The target was the putative zinc ribbon domain-containing protein.

Target sequence: MDNTQMKFCQSCAMPLESEELQGTNADGSRNGDYCHYCFVNGNFAKEETMEEMIESCVPFVSKGNPWPDEETARKSMLELFPQLKRWKK

Starting nanobody, numbered sequentially along the chain: QVQLVESGGGLVQAGGSLRLSCAASGFAIYSYAFAWFRRAPGKEREFVAAIEWLVGTTFYTDSVKGRFTISRDHAKNTVSLQMNSLRPEDTAVYYCATNIMRTPDDYWGQGTRVTVSA

Predicted starting complex, target first:
């Protein structure tokens, strides 16, 4: 597998390493753009702003690994998330 | 299973340079970000630098800014830390680490020792 072609959830940046992690379209088929937490049955599972999504993701990555604190994790996500399909203008 | 293996540590004189490498195996190419931490004798582990894997955004602790450069190589599945203008206070065991969005699991290497002599 070519590492440069690895897909990430276009809503929360979770890596999509297997079909089990992918979201689902309305017809039940897998959606390769989003993870199964974010996109279910053709819809985003939750109405939220990009900032609300970032805040929900911060705890997973800011408890000393890889980011030393929440502020650093939040800054990283504020640079990344606007590039994801769900949050692009 | 994710494994992180650091290399490149050693003994170097103050003012010298070292390049640390972290080889990832398993699903490390799926990780959101990688970081280097260090632990000096008698001290707690501290953050050194991190890089977001996809976009390449970097962060550094203040004491290493301008001297250390973190980078990633998608083809080799590695993260590197170029350490220039080394000082005795940079002496530590350096750890490569990662965590993945939406999971509570931490992944750490066993560390590589860097000793900077006066």
């Amino acid at each position: 597998m070519d590492n440069t072609q690895m897909k990430f959830c276009q809503s929360c940046a979770m890596p999509l390493e297997s079909e089990e992690l992918q979201g689902t379209n309305a017809d039940g088929s897998r959606n390769g753009d989003y993870c199964h937490y974010c996109f279910v049955n053709g819809n985003f599972a939750k109405e939220e702003t990009m900032e609300e999504m970032i805040e929900s993701c911060v705890p997973f990555v800011s408890k000393g690994n890889p980011w030393p604190d929440e502020e650093t994790a939040r800054k990283s996500m504020l640079e990344l998330f606007p590039q994801l399909k769900r949050w692009k203008k | 299973q994710v494994q992180l293996v650091e290399s490149g540590g050693g003994l170097v004189q103050a003012g010298g340079s070292l390049r640390l490498s972290c080889a990832a195996s398993g699903f490390a190419i799926y990780s959101y970000a990688f970081a280097w931490f260090r632990r000096a004798p008698g001290k707690e582990r501290e953050f050194v630098a991190a890089i977001e894997w996809l976009v390449g955004t970097t962060f550094y602790t203040d004491s290493v800014k301008g001297r250390f450069t973190i980078s990633r190589d998608h083809a080799k599945n590695t993260v590197s830390l170029q350490m220039n203008s080394l000082r005795p206070e940079d002496t530590a065991v350096y750890y490569c680490a990662t965590n993945i969005m939406r999971t509570p699991d931490d992944y750490w290497g066993q560390g590589t020792r860097v000793t900077v002599s006066a």

All structures and binding outcomes described here were computed, not measured.

## Variant 1: positions 31, 32 and 101

The binder received tryptophan in place of Ser31, asparagine in place of Tyr32 and isoleucine in place of Met101. In CDR1, Ser31 had grazed target Phe8 and Pro15, while Tyr32 had contacted Val61, Trp67 and Leu80 and hydrogen-bonded to Ser76. In CDR3, Met101 had nestled among target Ala13, Met14, Cys57, Val61 and Met77.

With these mutations, the binder was predicted to fall far short of the starting design, which remained the parent sequence. No reliable pose emerged. Losing an aromatic ring and a flexible chain from this hydrophobic surface may both have contributed.

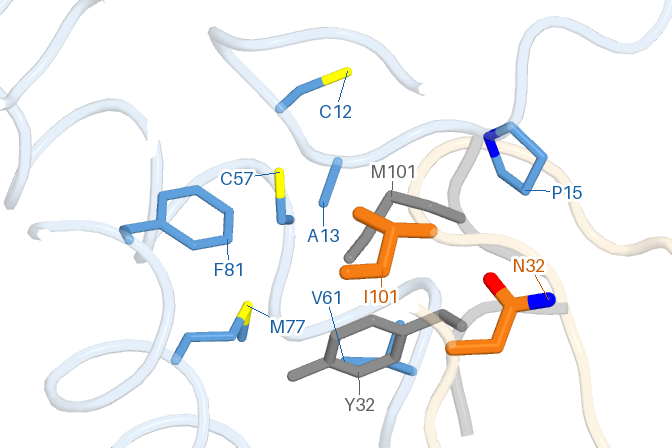
Isoleucine in place of Met101 and asparagine in place of Tyr32 near target Ala13, Val61 and Met77, with old side chains gray, new ones orange and target residues blue. Throughout, dashed lines are the polar contacts of just the one model drawn; the text follows the consensus of the predictions, so the two can differ.

## Variant 2: positions 59 and 106

This variant carried leucine in place of Phe59 (CDR2) and asparagine in place of Asp106 (CDR3). Phe59 had rested against target Trp67, Thr72, Lys75 and Ser76, and Asp106 against Asn65.

The prediction was a probable impairment, with the binding geometry unresolved. Leucine may have covered the target helix less fully, though the lost charge could also have mattered.

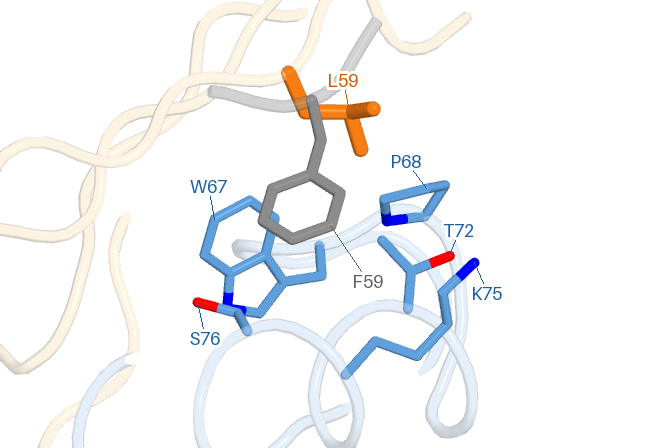
Leucine in place of Phe59, near target Trp67, Thr72, Lys75 and Ser76.

## Variant 3: positions 52, 99 and 102

The mutations were histidine in place of Glu52 (CDR2) and, in CDR3, valine in place of Asn99 and asparagine in place of Arg102. Glu52 had touched target Leu80, and Asn99 had met Asn65 and hydrogen-bonded to the Phe60 backbone. Arg102 had lain along target Cys12, Met14 and Tyr37.

In our computational screen, this combination was predicted to weaken binding greatly, and it gave no dependable pose. Asparagine probably lacked arginine's reach, but the effects could not be separated.

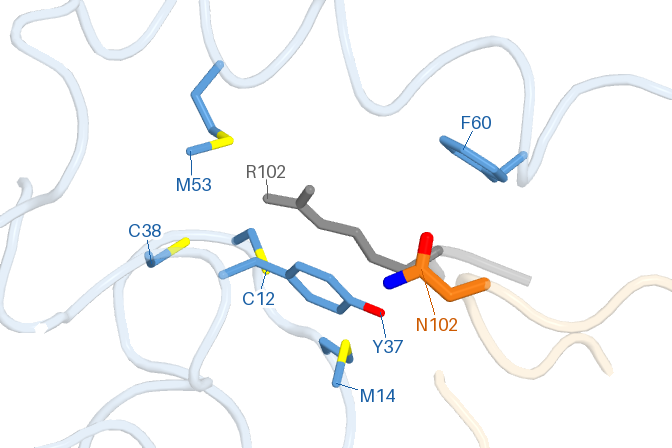
Asparagine in place of Arg102, near target Cys12, Met14 and Tyr37.

## Variant 4: position 97

Next came serine in place of Ala97, a residue at the base of CDR3 that had only brushed target Asn65.

With serine there, the binder was expected to underperform the parent sequence and could not be placed reliably. So marginal a contact did not explain the loss.

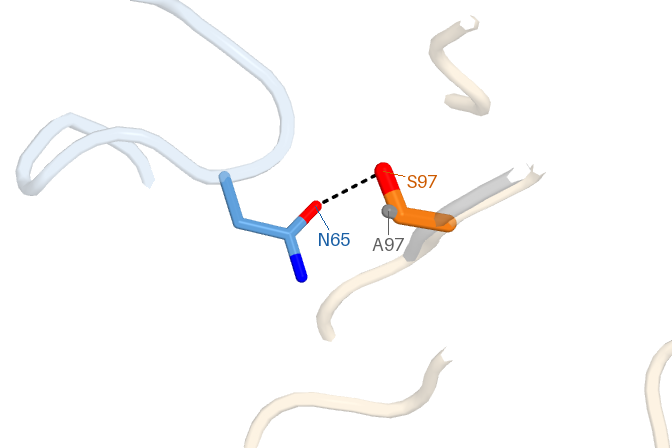
Serine in place of Ala97, near target Asn65.

## Variant 5: positions 30 and 102

The binder took isoleucine in place of Tyr30 (CDR1) and leucine in place of Arg102. The tyrosine had covered target Met6, Pro15 and Glu17, and the arginine Cys12, Met14 and Tyr37.

A large impairment was the computed outcome, with no settled pose. These shorter, branched side chains may have fitted one or both patches poorly.

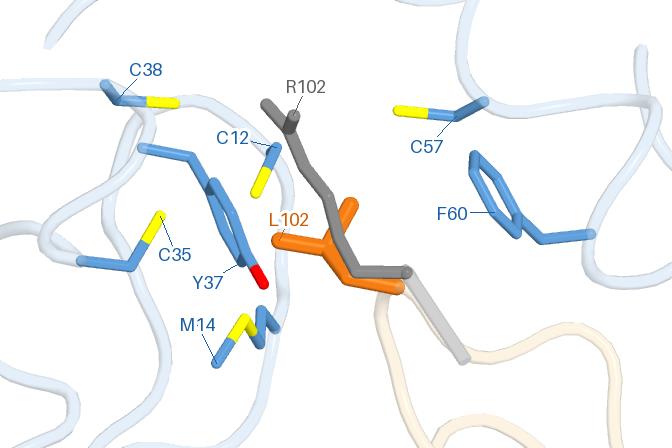
Leucine in place of Arg102, overlaid on the parent pose near target Cys12, Met14 and Tyr37.

## Variant 6: positions 52 and 55

CDR2 received tryptophan in place of Glu52 and histidine in place of Val55. Both original residues had touched target Leu80, and the valine also Gln83.

The pair was predicted to weaken binding, and its contacts remained uncertain. Rigid rings were perhaps hard to accommodate against this target helix.

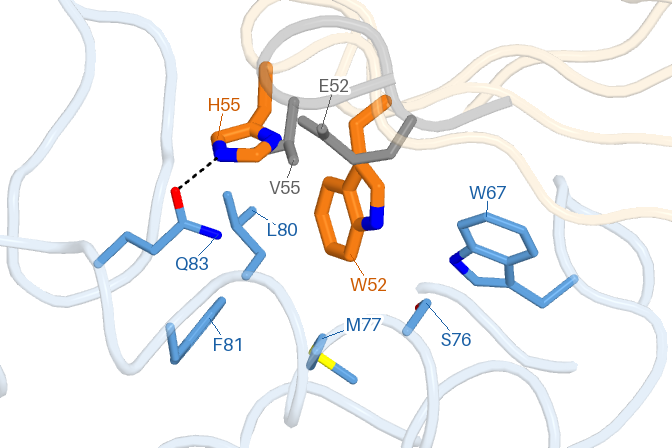
Tryptophan in place of Glu52 and histidine in place of Val55, near target Leu80 and Gln83.

## Variant 7: positions 34 and 55

This variant had tyrosine in place of Phe34 (CDR1) and isoleucine in place of Val55. Phe34 had skimmed target Pro66, while Val55 had met Leu80 and Gln83.

With both mutations, the binder was predicted to outperform the parent sequence, and it became the new parent. Tyr34 stayed peripheral, and Ile55 lay against target Glu79 and Leu80. Binder Trp53 gained target Phe8, while binder Phe59 traded Lys75 and Ser76 for Pro68. A slightly larger branched chain plausibly suited the helix, although neither mutation was tested alone.

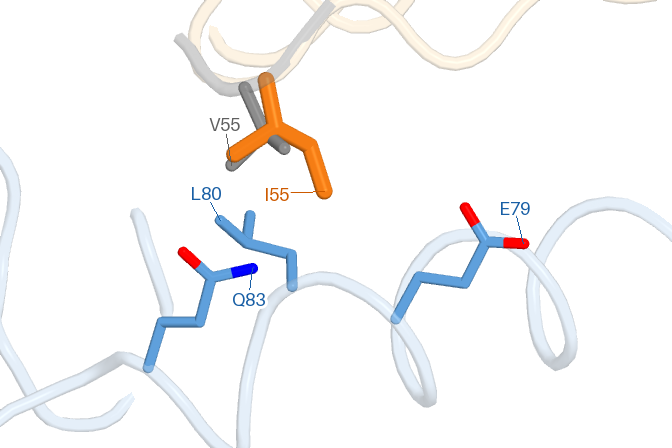
Isoleucine in place of Val55, near target Glu79, Leu80 and Gln83.

## Variant 8: position 31

The sole mutation was glycine in place of Ser31, which had made glancing contact with target Phe8 and Pro15.

The prediction was a probable improvement, and glycine joined the parent sequence. Gly31 made no lasting contact, but binder Ile29 reached target Met1, and binder Phe59 regained Lys75 and Ser76. Binder Tyr30 and Tyr32 gave up some contacts. Glycine's backbone freedom may have let CDR1 settle more comfortably.

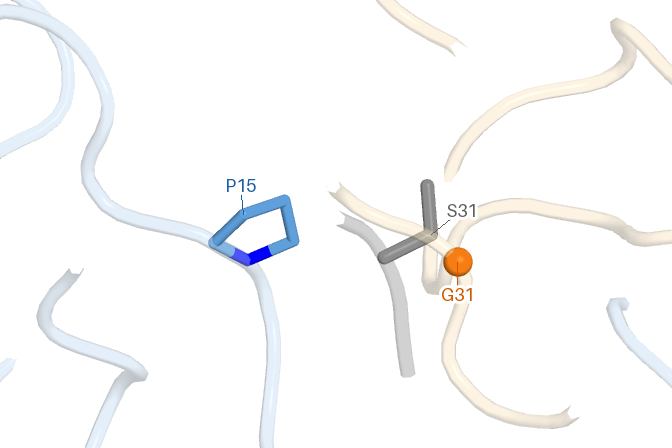
Glycine in place of Ser31, near target Pro15.

## Variant 9: positions 33 and 101

The binder carried valine in place of both Ala33 (CDR1) and Met101. Ala33 had adjoined target Pro66 and Trp67, and Met101 had reached Ala13, Met14, Cys57 and Met77.

Our screen predicted much weaker binding and yielded no trustworthy pose. As in variant 1, a chain branched near the backbone may have failed to fill methionine's space, though position 33 could have shared the blame.

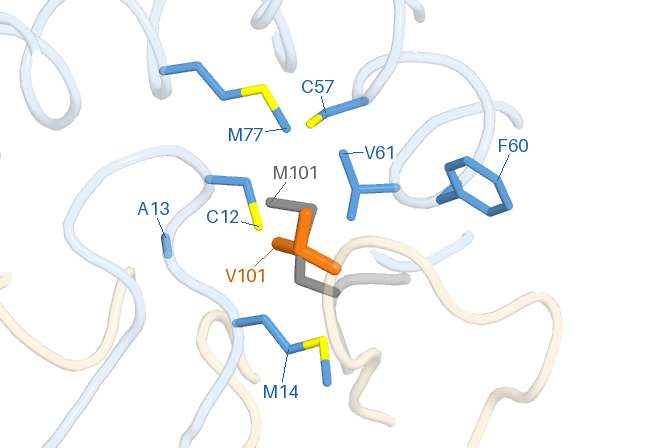
Valine in place of Met101, near target Ala13, Met14, Cys57 and Met77.

## Variant 10: positions 57 and 106

The mutations were arginine in place of Thr57 (CDR2) and serine in place of Asp106. Thr57 had scarcely reached target Glu79, and Asp106 had leaned on Asn65.

With this pair, the binder was expected to trail the parent sequence by a wide margin. Yet Arg57 formed a salt bridge with target Glu79 and a hydrogen bond to the Lys75 backbone, while Ser106 hydrogen-bonded to target Asn65. Exposed polar bonds may not have repaid the cost of displacing water, or losses elsewhere such as binder Phe59's contact with target Lys75.

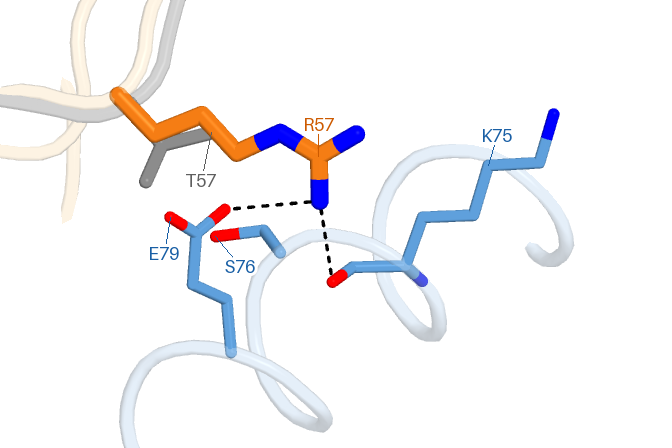
Arginine in place of Thr57, near target Lys75, Ser76 and Glu79.

## Variant 11: position 55

CDR2 took methionine in place of Ile55, which in the current parent touched target Glu79, Leu80 and Gln83.

The calculation pointed to a probable impairment. Met55 kept target Leu80 and Gln83 but lost Glu79, suggesting that the stiffer isoleucine fitted this helix better.

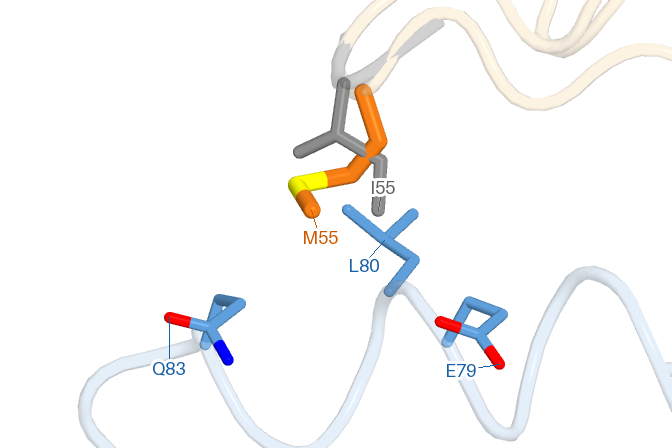
Methionine in place of Ile55, near target Glu79, Leu80 and Gln83.

## Variant 12: positions 30, 33 and 99

This variant combined methionine in place of Tyr30, phenylalanine in place of Ala33 and leucine in place of Asn99. Tyr30 had touched target Met1, Met6, Pro15 and Glu17, and Ala33 target Pro66 and Trp67. Asn99 had contacted target Asn65 and hydrogen-bonded to the Phe60 backbone.

The set was predicted to strengthen binding and entered the parent sequence. Met30 retained target Met6, Pro15 and Glu17. Phe33 reached target Val61, Ala73 and Ser76, and Leu99 met Val61, Lys63 and Trp67. Added hydrophobic burial around target Val61 probably outweighed the lost hydrogen bond.

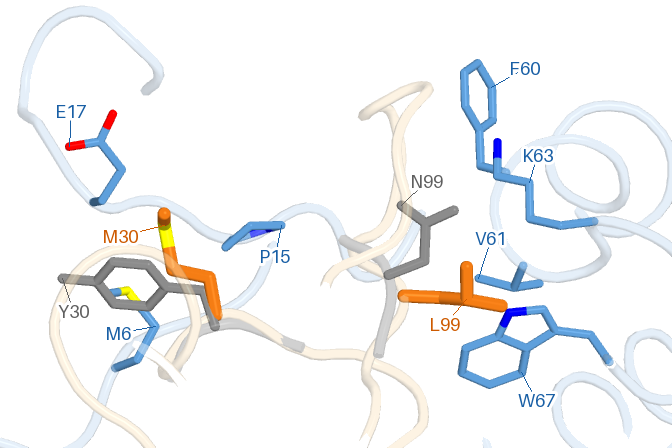
Methionine in place of Tyr30 and leucine in place of Asn99, near target Met6, Pro15, Val61 and Trp67.

## Variant 13: positions 31, 32 and 99

The binder received tryptophan in place of Gly31, threonine in place of Tyr32 and methionine in place of Leu99. Gly31 had grazed target Phe8. Tyr32 had touched target Ala13, Val61, Ser76 and Leu80, hydrogen-bonding to Ser76 and the Met77 backbone. Leu99 had met target Val61, Lys63 and Trp67.

So altered, the binder was predicted to perform far below the parent sequence. The pose shifted: Trp31 occupied much of tyrosine's former site, Thr32 had no stable partner, and Met99 moved to target Pro68. A neighbouring ring apparently could not stand in for Tyr32.

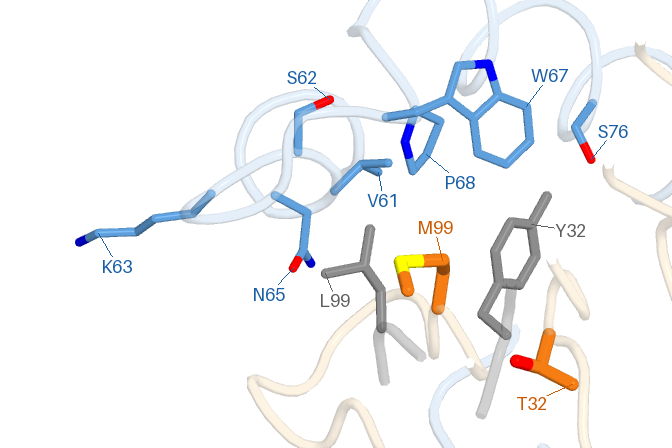
Methionine in place of Leu99 and threonine in place of Tyr32, near target Val61, Trp67, Pro68 and Ser76.

## Variant 14: position 100

CDR3 carried threonine in place of Ile100, which had rested on target Pro15.

The forecast was a large impairment. Thr100 hydrogen-bonded to target Lys63 instead, probably a poor exchange for nonpolar cover of the proline ring.

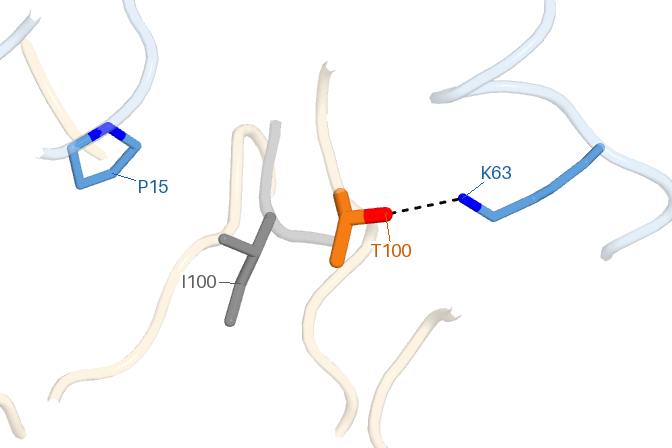
Threonine in place of Ile100, near target Pro15 and Lys63.

## Variant 15: position 102

The mutation was tryptophan in place of Arg102, which had stretched along target Cys12, Met14 and Tyr37.

In our screen, it was predicted to weaken binding sharply, leaving no credible pose. Together with the asparagine and leucine variants, this suggested that the site favored a long, flexible and perhaps positively charged side chain.

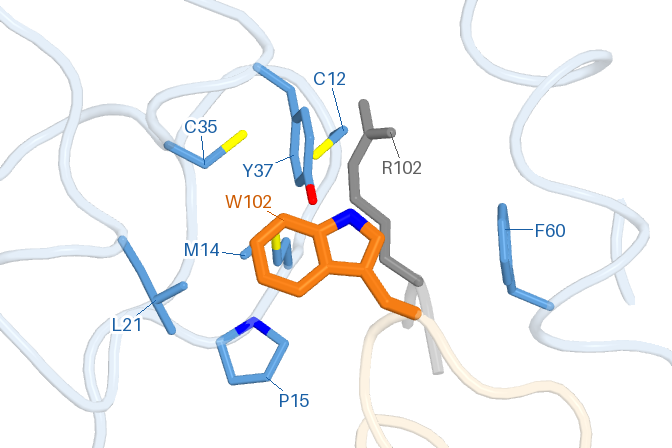
Tryptophan in place of Arg102, overlaid on the parent pose near target Cys12, Met14 and Tyr37.

## Variant 16: position 33

This variant restored alanine in place of Phe33, whose ring had contacted target Val61, Ala73 and Ser76.

With alanine back, the binder was predicted to underperform the parent sequence severely, and its placement became uncertain. The reversal isolated Phe33 as important once Met30 and Leu99 were present, probably because it filled space between target helices.

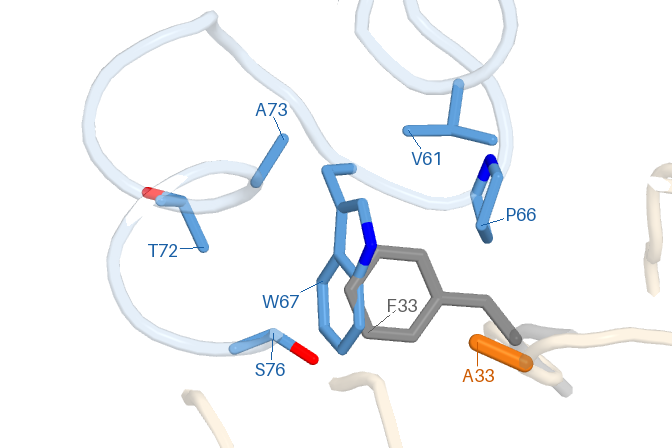
Alanine in place of Phe33, near target Val61, Ala73 and Ser76.

## What the predictions favored

Variant 12 was the best overall, predicted to rank far above the start, with a confidently modelled interface. It carried Met30, Gly31, Phe33, Tyr34, Ile55 and Leu99.

Final sequence: QVQLVESGGGLVQAGGSLRLSCAASGFAIMGYFYAWFRRAPGKEREFVAAIEWLIGTTFYTDSVKGRFTISRDHAKNTVSLQMNSLRPEDTAVYYCATLIMRTPDDYWGQGTRVTVSA

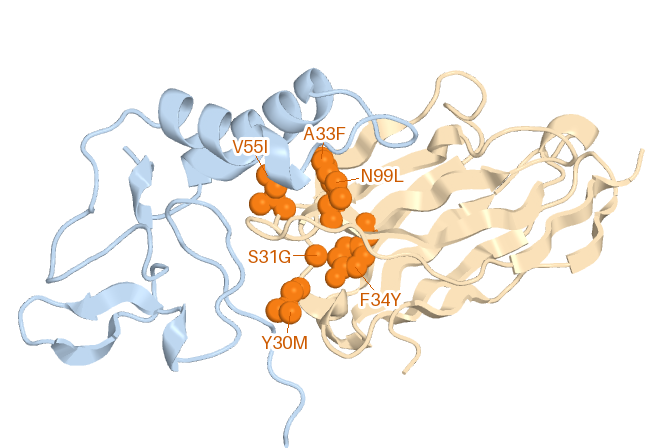
The final complex, with the target pale blue, the binder pale orange and side chains that differ from the start as orange spheres.

The predictions favored a largely hydrophobic binder surface. In CDR1, that meant aromatic Tyr32 and Phe33 against the target helices bearing Val61 and Ser76, with glycine beside them at position 31. In CDR2, it meant branched Ile55 against target Leu80, and probably an aromatic ring at position 59. In CDR3, it meant nonpolar Leu99 by target Trp67, Ile100 on target Pro15, and the long, flexible Met101 and Arg102 around target Met14. Single mutations supported the choices at binder positions 31, 33, 55, 100 and 102; the rest were inferred from combinations.

The predictions disfavored shrinking the binder's rings at 32 and 33, adding hydroxyl groups at 97 or 100, branching at 101, and every replacement tried for Arg102. New hydrogen bonds and salt bridges were not enough on their own, especially where they came at the cost of close nonpolar contact.